The target is a bacterial VapC family toxin from a type II toxin-antitoxin system: MRLLLDTNVLLWTLAGSPRIDSVRELILSEESEIFVSTASWWEIAIKASIGKLDADVKTLRIAANDSGFFDLPVLGVHTETLSNLPLLHRDPFDRLIVAQAITEPMRLLTSDAALGAYSALVHRI

The starting binder is a nanobody: QLQLVESGGGLVQAGGSMRLSCAASRNIFLYTMGWHRQAPGKQRELVAKITHRGTDYADSVKGRFTISRDNTKNTVYLQMNSLKVEDTAVYYCAAFSIKAKKLYWGQGTQVTVSS

Here is the predicted structure of the unmutated complex.
């Protein structure tokens, strides 16, 4: 099973936050593969540069790699899917990550209830 | 890279107790943690491991040793009771990344049990 983490779930998973407890078994399963979008790294980098997040992208990418997470680059086909999504949600990072989940396909782990309207692949935690 | 630092080793008399600690440089949620030991002239052997599902012990230490973890401190402990001279070894903390299938080792701490 291929799991795509949104930005918040990525940060919580690397931090061991209790916020991911409901999906702990799913994440730790030998049958699951964990993916992280380049869009999430881009979002973290922006928030860090403007002081809204105390994080270092290089350190976090090393932690993700050491933990065995796969990178999911943004590809042209993901933007084609994005162009067909209804404007139900205004966050451009989240909309792109949902488009990637639909395109691959992957199950998207998110805490954002609004993303569930896009696809049955969205798993709200 | 994930760093593991052991502490708490030293000299103890047979029948005594000792607690080892292993501090990890980042959160250990995604790792199986364990303790191994290597006595002089012997191969390194598993002593105890702890997963999200439970604990497992070598037969030679069952009932005497207890592994535990504190995820808020990124630390794993080995409580060693009823120590025997045969428990004398260098004790190593180990972390196994479940997703990466990669093993990380600490530098080790000496435990010496005197009669």
């Amino acid at each position: 099973m291929r799991l795509l983490l949104d930005t918040n779930v990525l940060l919580w998973t690397l931090a061991g936050s209790p916020r991911i407890d409901s999906v702990r078994e799913l994440i730790l399963s030998e049958e699951s593969e964990i993916f992280v979008s380049t869009a999430s790294w881009w979002e973290i980098a922006i928030k860090a540069s403007i002081g809204k997040l105390d994080a270092d992208v290089k350190t976090l990418r090393i932690a993700a790699n050491d933990s065995g997470f796969f990178d999911l680059p943004v590809l042209g086909v993901h933007t084609e899917t994005l162009s067909n999504l209804p404007l139900l949600h205004r966050d451009p990072f989240d909309r792109l990550i949902v488009a990637q989940a639909i395109t691959e396909p992957m199950r998207l782990l998110t805490s954002d209830a609004a993303l569930g309207a896009y696809s049955a692949l969205v798993h709200r935690i | 890279q994930l760093q593991l630092v052991e502490s708490g080793g030293g000299l103890v008399q047979a029948g005594g107790s000792m607690r080892l600690s292993c501090a990890a440089s980042r959160n250990i949620f995604l790792y199986t943690m364990g303790w191994h030991r290597q006595a002089p002239g012997k191969q390194r052997e598993l002593v105890a491991k702890i997963t999200h599902r439970g604990t497992d012990y070598a037969d030679s230490v069952k009932g005497r040793f207890t592994i535990s973890r504190d995820n808020t401190k990124n630390t794993v402990y080995l409580q060693m009771n009823s120590l025997k001279v045969e428990d004398t070894a260098v004790y190593y903390c180990a972390a196994f990344s479940i997703k990466a299938k990669k093993l990380y080792w600490g530098q080790g701490t000496q435990v010496t049990v005197s009669s």

Residues are numbered sequentially along each chain, not by an antibody scheme. The site is built mainly from helices and loops. Binder F29 and L30, in CDR1, cover a largely nonpolar patch that includes target T13, I20, L28 and F69. Around it, binder R26 and R53 pair with the target's acidic D66 and E25, while CDR3 meets exposed backbone between target I27 and S32. All structures and binding effects described here, however plausible, are computed and not measured.

## Design 1: N27E

Binder N27, in CDR1, rests against target A15 and hydrogen bonds to its backbone. Substituting glutamate is predicted to weaken binding, so the starting nanobody remains the current lead. No reliable pose emerges, but glutamate lacks asparagine's hydrogen-bond donor, which may matter beside a backbone carbonyl.

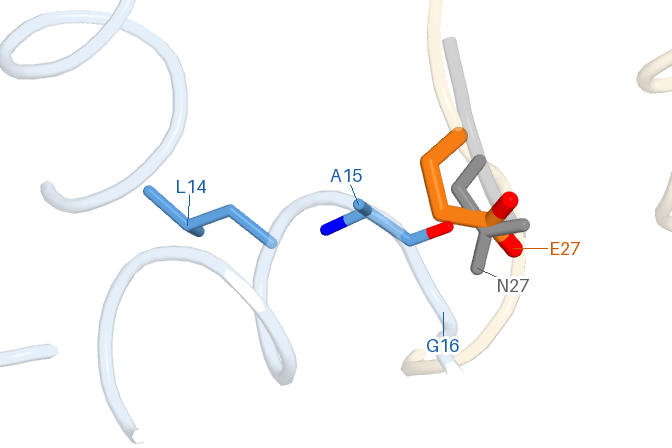
N27E, with the old side chain in gray, the new in orange, and target L14, A15 and G16 in blue. In every panel, a dashed line is a polar contact in that particular model; a bond that most other predictions lack is treated as absent in the text.

## Design 2: S97A

The hydroxyl is removed from binder S97, a CDR3 residue that hydrogen bonds to the backbone of target D66. Computed binding goes up, and S97A is carried forward. The alanine only grazes D66, but binder A100 gains a backbone-to-backbone hydrogen bond with target S67, suggesting that the loop settles into a better position.

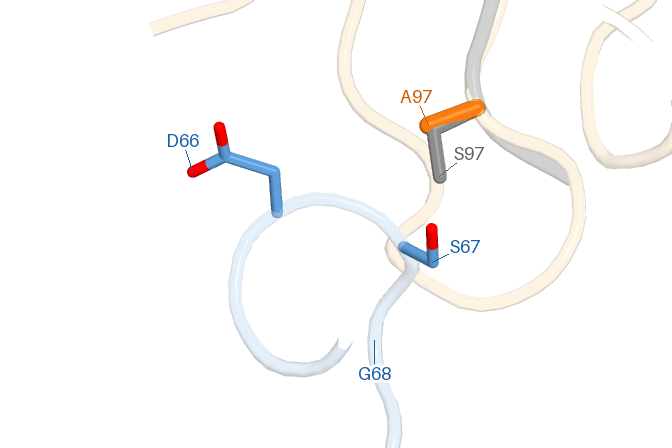
S97A beside target D66, S67 and G68.

## Design 3: F29M/K99L

Binder F29 lies against target T13, G16, I20, R24 and L28, while binder K99 hydrogen bonds to the backbone of target I27, S29 and S32. With both replaced, the modelled interaction gets weaker. M29 misses target L28, L99 trades the hydrogen bonds for contact with target L28 and F69, and binder A100 loses its bond. Leaving target backbone unpaired is a likely cost, though either substitution could contribute.

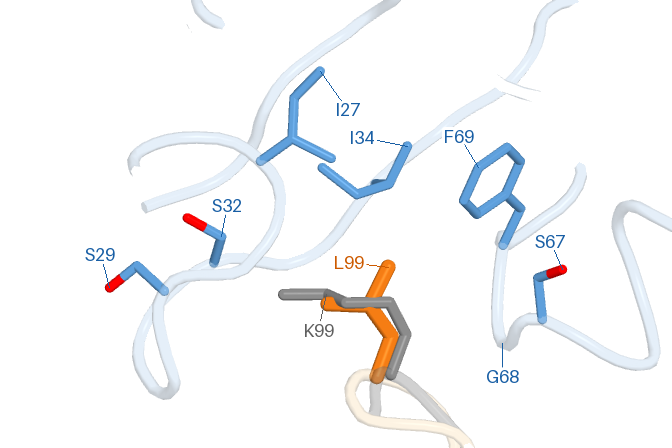
K99L with target I27, S29, S32 and F69.

## Design 4: R26V/N27F/F29H

Three CDR1 residues change: R26, paired with target D66; N27, bonded to target A15; and F29, on the nonpolar patch. Predicted binding is weaker than for the current lead. V26 has no stable contact, F27 touches target L14, and H29 takes over the bond to A15. That bond probably cannot repay the lost salt bridge and broad aromatic packing.

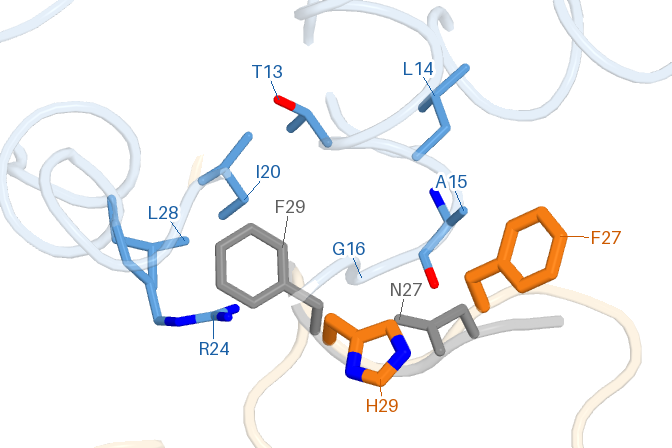
F29H and N27F near target L14, A15, G16 and I20.

## Design 5: L30F/K99R

Binder L30 sits against target T13, S67 and F69, and binder K99 bonds to target backbone. Enlarging both is predicted to diminish binding sharply. The complex cannot be placed with confidence, so crowding at one or both positions is only a possible explanation.

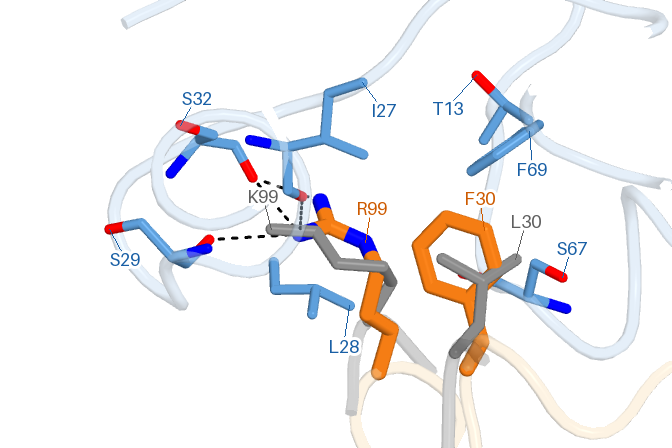
K99R and L30F among target T13, I27, S32 and F69.

## Design 6: I28L/T51S

Neither binder I28, in CDR1, nor T51, in CDR2, makes a steady contact with the target. These conservative substitutions are predicted to strengthen binding, and both join the current lead. The new residues also stay off the target, although binder H52 now touches target R24. An indirect adjustment of the loops is conceivable, but the contacts do not settle the cause.

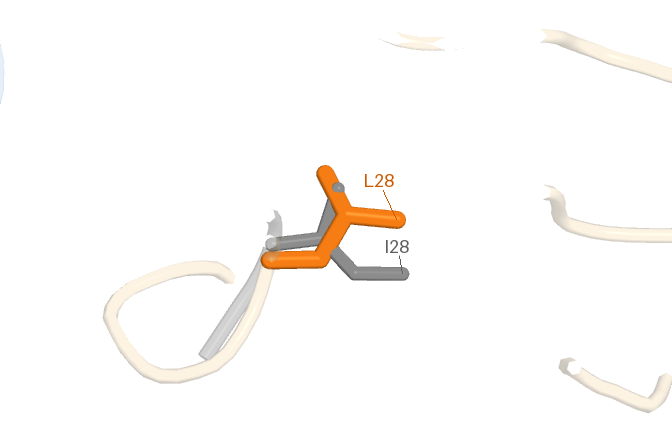
I28L, with no target residue close enough to draw.

## Design 7: F29Y

A hydroxyl is added to binder F29, whose ring spans the patch from target T13 to L28. Computed binding goes down. Tyrosine hydrogen bonds with target D21 and R24 but leaves T13 and L28, and binder L2 and Y104 lose their bonds to target D66. Accommodating the polar hydroxyl seems to shift the ring and disturb the wider interface.

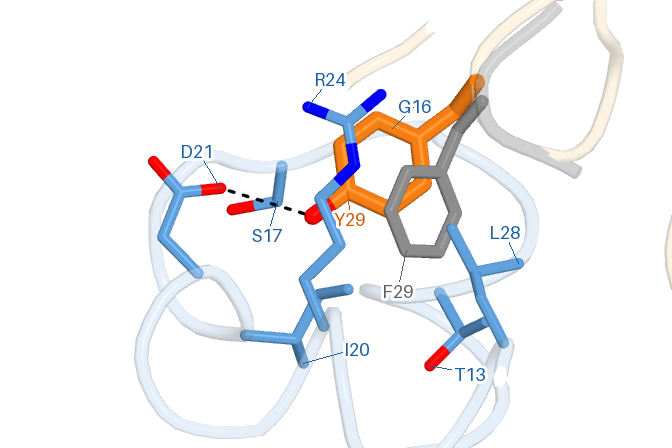
F29Y against target T13, I20, D21, R24 and L28.

## Design 8: F96Y/K99H/K102R

Of these CDR3 residues, only K99 steadily engages the target, bonding to I27, S29 and S32 and touching G68. The modelled interaction gets stronger, making this design the current lead. H99 keeps the backbone bonds to target I27 and S32 and also packs against S32 and I34. Y96 brushes target E30, and R102 stays free. Elsewhere, binder Y31 bonds to target S67 and binder I98 reaches E30. Histidine may suit this spot by combining hydrogen bonding with a flat packing surface, although its contribution is not isolated.

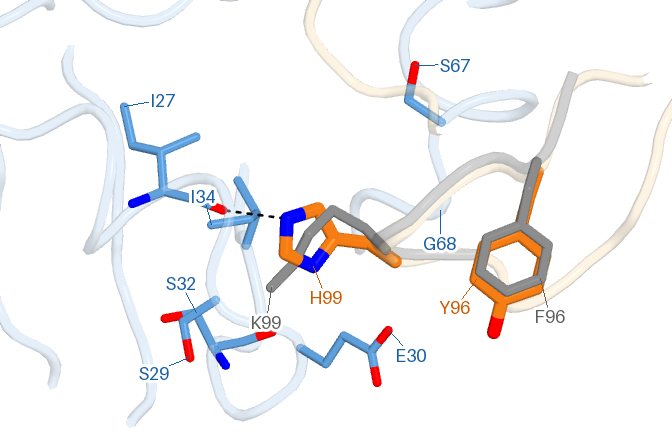
K99H and F96Y near target I27, E30, S32 and I34.

## Design 9: Y31R

Arginine replaces binder Y31, the CDR1 residue hydrogen bonded to target S67. Predicted binding is much weaker, and no dependable pose is found. Despite the acidic target D66 nearby, a flexible cation apparently cannot stand in for a hydroxyl held on a rigid ring.

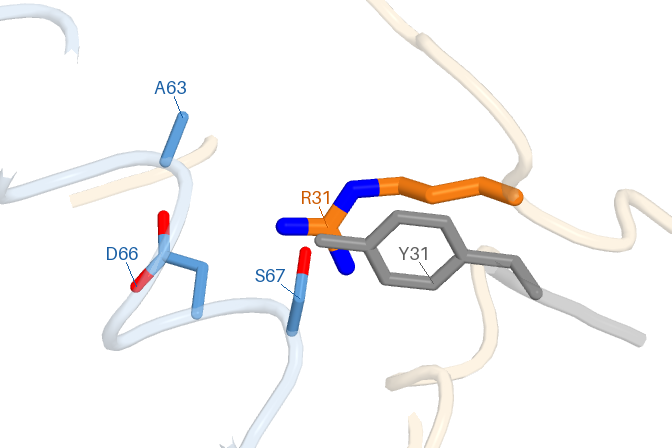
Y31R beside target A63, D66 and S67.

## Design 10: Y31H/I98N/R102L

In the current lead, Y31 bonds to target S67, I98 lies on target L28 and E30, and R102 has no steady partner. Together, the substitutions are predicted to weaken binding greatly. H31 and L102 only skim the target, N98 retains E30 alone, and binder F29 loses target T13 and L28. The missing S67 bond and poorer coverage of the nonpolar patch probably both contribute.

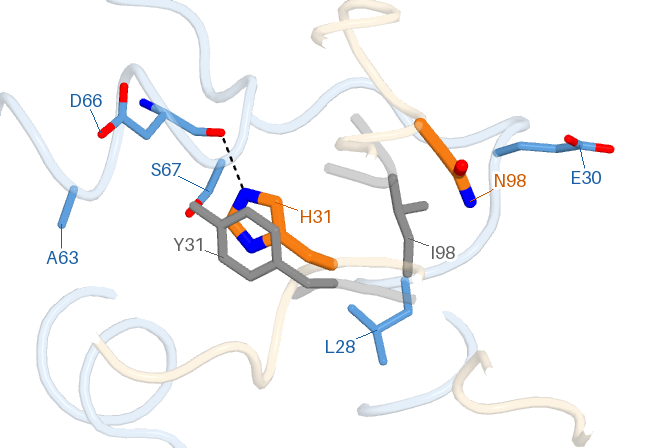
I98N and Y31H with target L28, E30, D66 and S67.

## Design 11: Y31D/H99Q

Two binder rings are removed: Y31, bonded to target S67, and H99, bonded to target I27 and S32. Computed binding goes down steeply. There is no trustworthy pose to inspect, but aspartate may be repelled by target D66, and glutamine may pack less well than histidine.

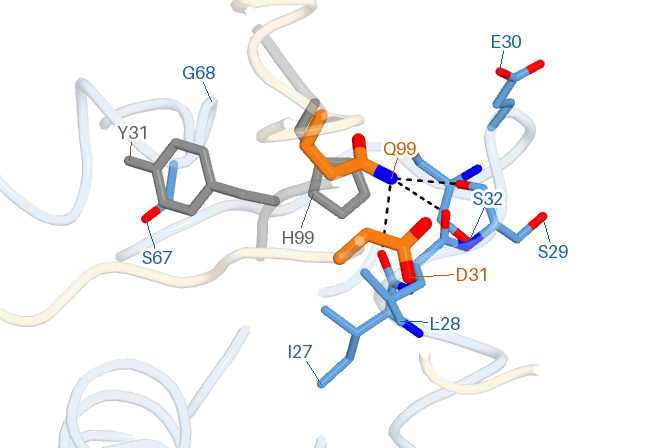
H99Q and Y31D near target I27, S32, S67 and G68.

## Design 12: N27H/R53K/Y104L

Binder N27 and Y104 bond to the backbone of target A15 and D66, respectively, and binder R53 forms a salt bridge with target E25. The combination is predicted to diminish binding. H27 touches target A15 and G16 without a hydrogen bond, while K53 and L104 disengage. The loss of several polar links is the likely cause; here, keeping a positive charge does not preserve the salt bridge.

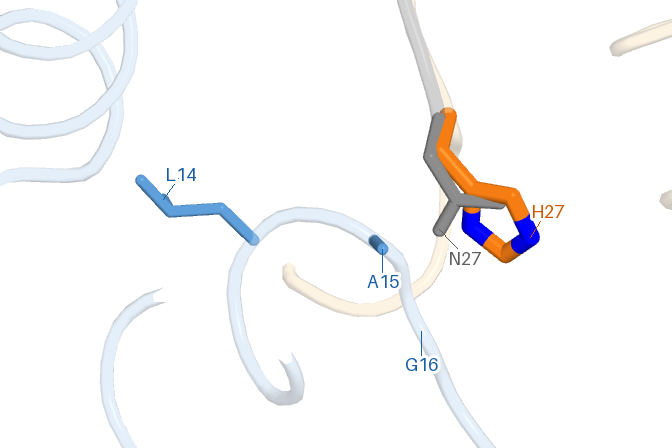
N27H alongside target L14, A15 and G16.

## Design 13: L28I/H99K/R102K

Three binder positions return to their starting residues. Of these, only H99 holds the target steadily, at I27, S32, I34 and G68. The modelled interaction gets weaker. Lysine recovers the bond to target S29 but does not pack against I34, and binder I98 loses target E30. Packing here may be worth more than an added hydrogen bond, though the other reversions could act indirectly.

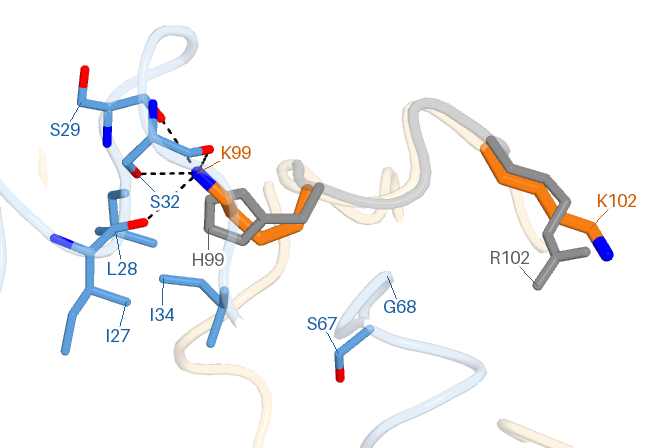
H99K and R102K with target I27, S29, S32 and I34.

## Design 14: R26L/R53M

Nonpolar side chains replace the binder arginines that pair with target D66 and E25. Against the current lead, predicted binding is weaker. L26 still touches target A63, but M53 finds no lasting contact, and both salt bridges disappear along with binder Y31's hydrogen bond. Charge pairing with these acids therefore appears useful, although the two bridges are not tested separately.

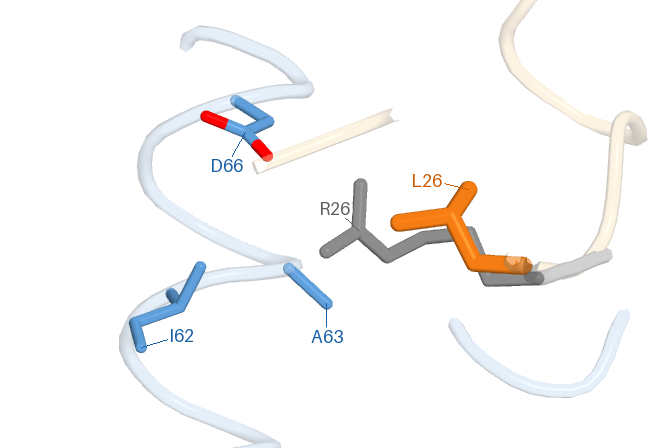
R26L next to target I62, A63 and D66.

## Design 15: N27F/Y31N/H52V

Binder N27 and Y31 hydrogen bond to target A15 and S67, and binder H52 leans on target L28. Replacing all three makes the modelled interaction far weaker. The pose is too uncertain to show why, though the result agrees with the other large losses that accompany removal of Y31.

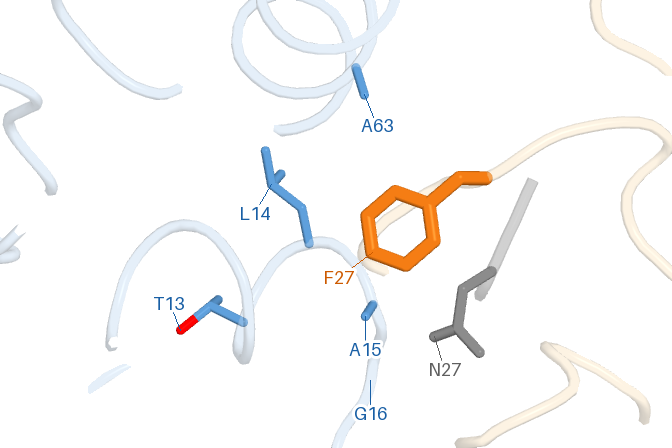
N27F near target T13, L14, A15 and G16.

## Design 16: Y96F/H99F/R102K

Binder Y96 lightly touches target E30, H99 bonds to target backbone, and R102 has no stable contact. With these substitutions, computed binding goes down markedly, and no convincing pose remains. The sequence differs from design 6 only in having phenylalanine for lysine at position 99, which suggests that a ring without a hydrogen-bond donor suits this backbone poorly.

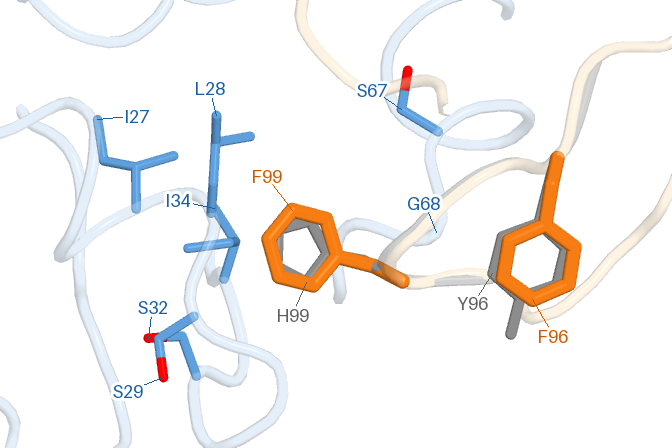
H99F and Y96F among target I27, S29, S32 and I34.

## Design 17: N27H/R102I

Binder N27 bonds to the backbone of target A15, whereas R102 has no regular partner. This pair of substitutions is predicted to weaken binding. H27 touches A15 without bonding, I102 remains unengaged, and binder Y31 loses its bond to target S67. Histidine probably fails to reproduce the geometry of asparagine's amide, though an effect of R102I cannot be excluded.

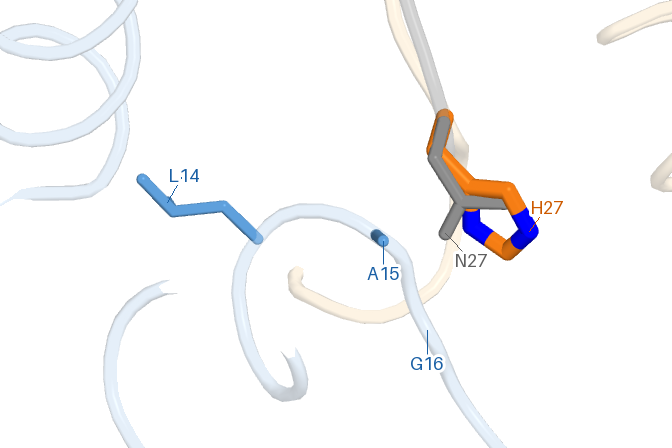
N27H facing target L14, A15 and G16.

## The final design and the target's preferences

The best overall is design 8, which carries I28L/T51S/F96Y/S97A/K99H/K102R: QLQLVESGGGLVQAGGSMRLSCAASRNLFLYTMGWHRQAPGKQRELVAKISHRGTDYADSVKGRFTISRDNTKNTVYLQMNSLKVEDTAVYYCAAYAIHAKRLYWGQGTQVTVSS

Its predicted binding is much stronger than that of the starting nanobody, and its interface is modelled with moderate confidence.

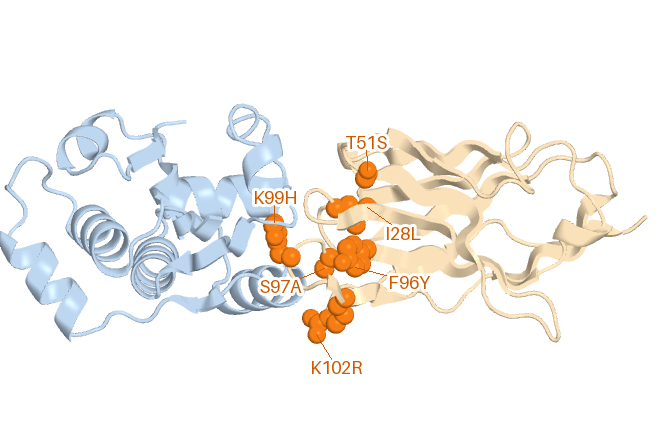
The final complex, with the target in pale blue, the binder in pale orange, and side chains that differ from the start as orange spheres.

The predictions favor a nonpolar center, with binder F29, L30 and I98 covering the patch around target T13, I20, L28 and F69. Phenylalanine is preferred to tyrosine at position 29, even though tyrosine adds hydrogen bonds.

Around that center, they favor precisely placed polar groups on the binder: N27 at the backbone of target A15, Y31 at target S67, Y104 at the backbone of target D66, and arginines at 26 and 53 opposite target D66 and E25. In CDR3, alanine is preferred to serine at 97, and position 99 appears best served by histidine, which both bonds to target backbone and packs against target I34. Several of these preferences rest on combined substitutions and remain tentative.

The changes to avoid, on this computed evidence, are replacing binder Y31, placing an acid at 27, making the nonpolar center more polar, removing both salt bridges, and putting a purely hydrophobic side chain at 99, where the target offers backbone for hydrogen bonding.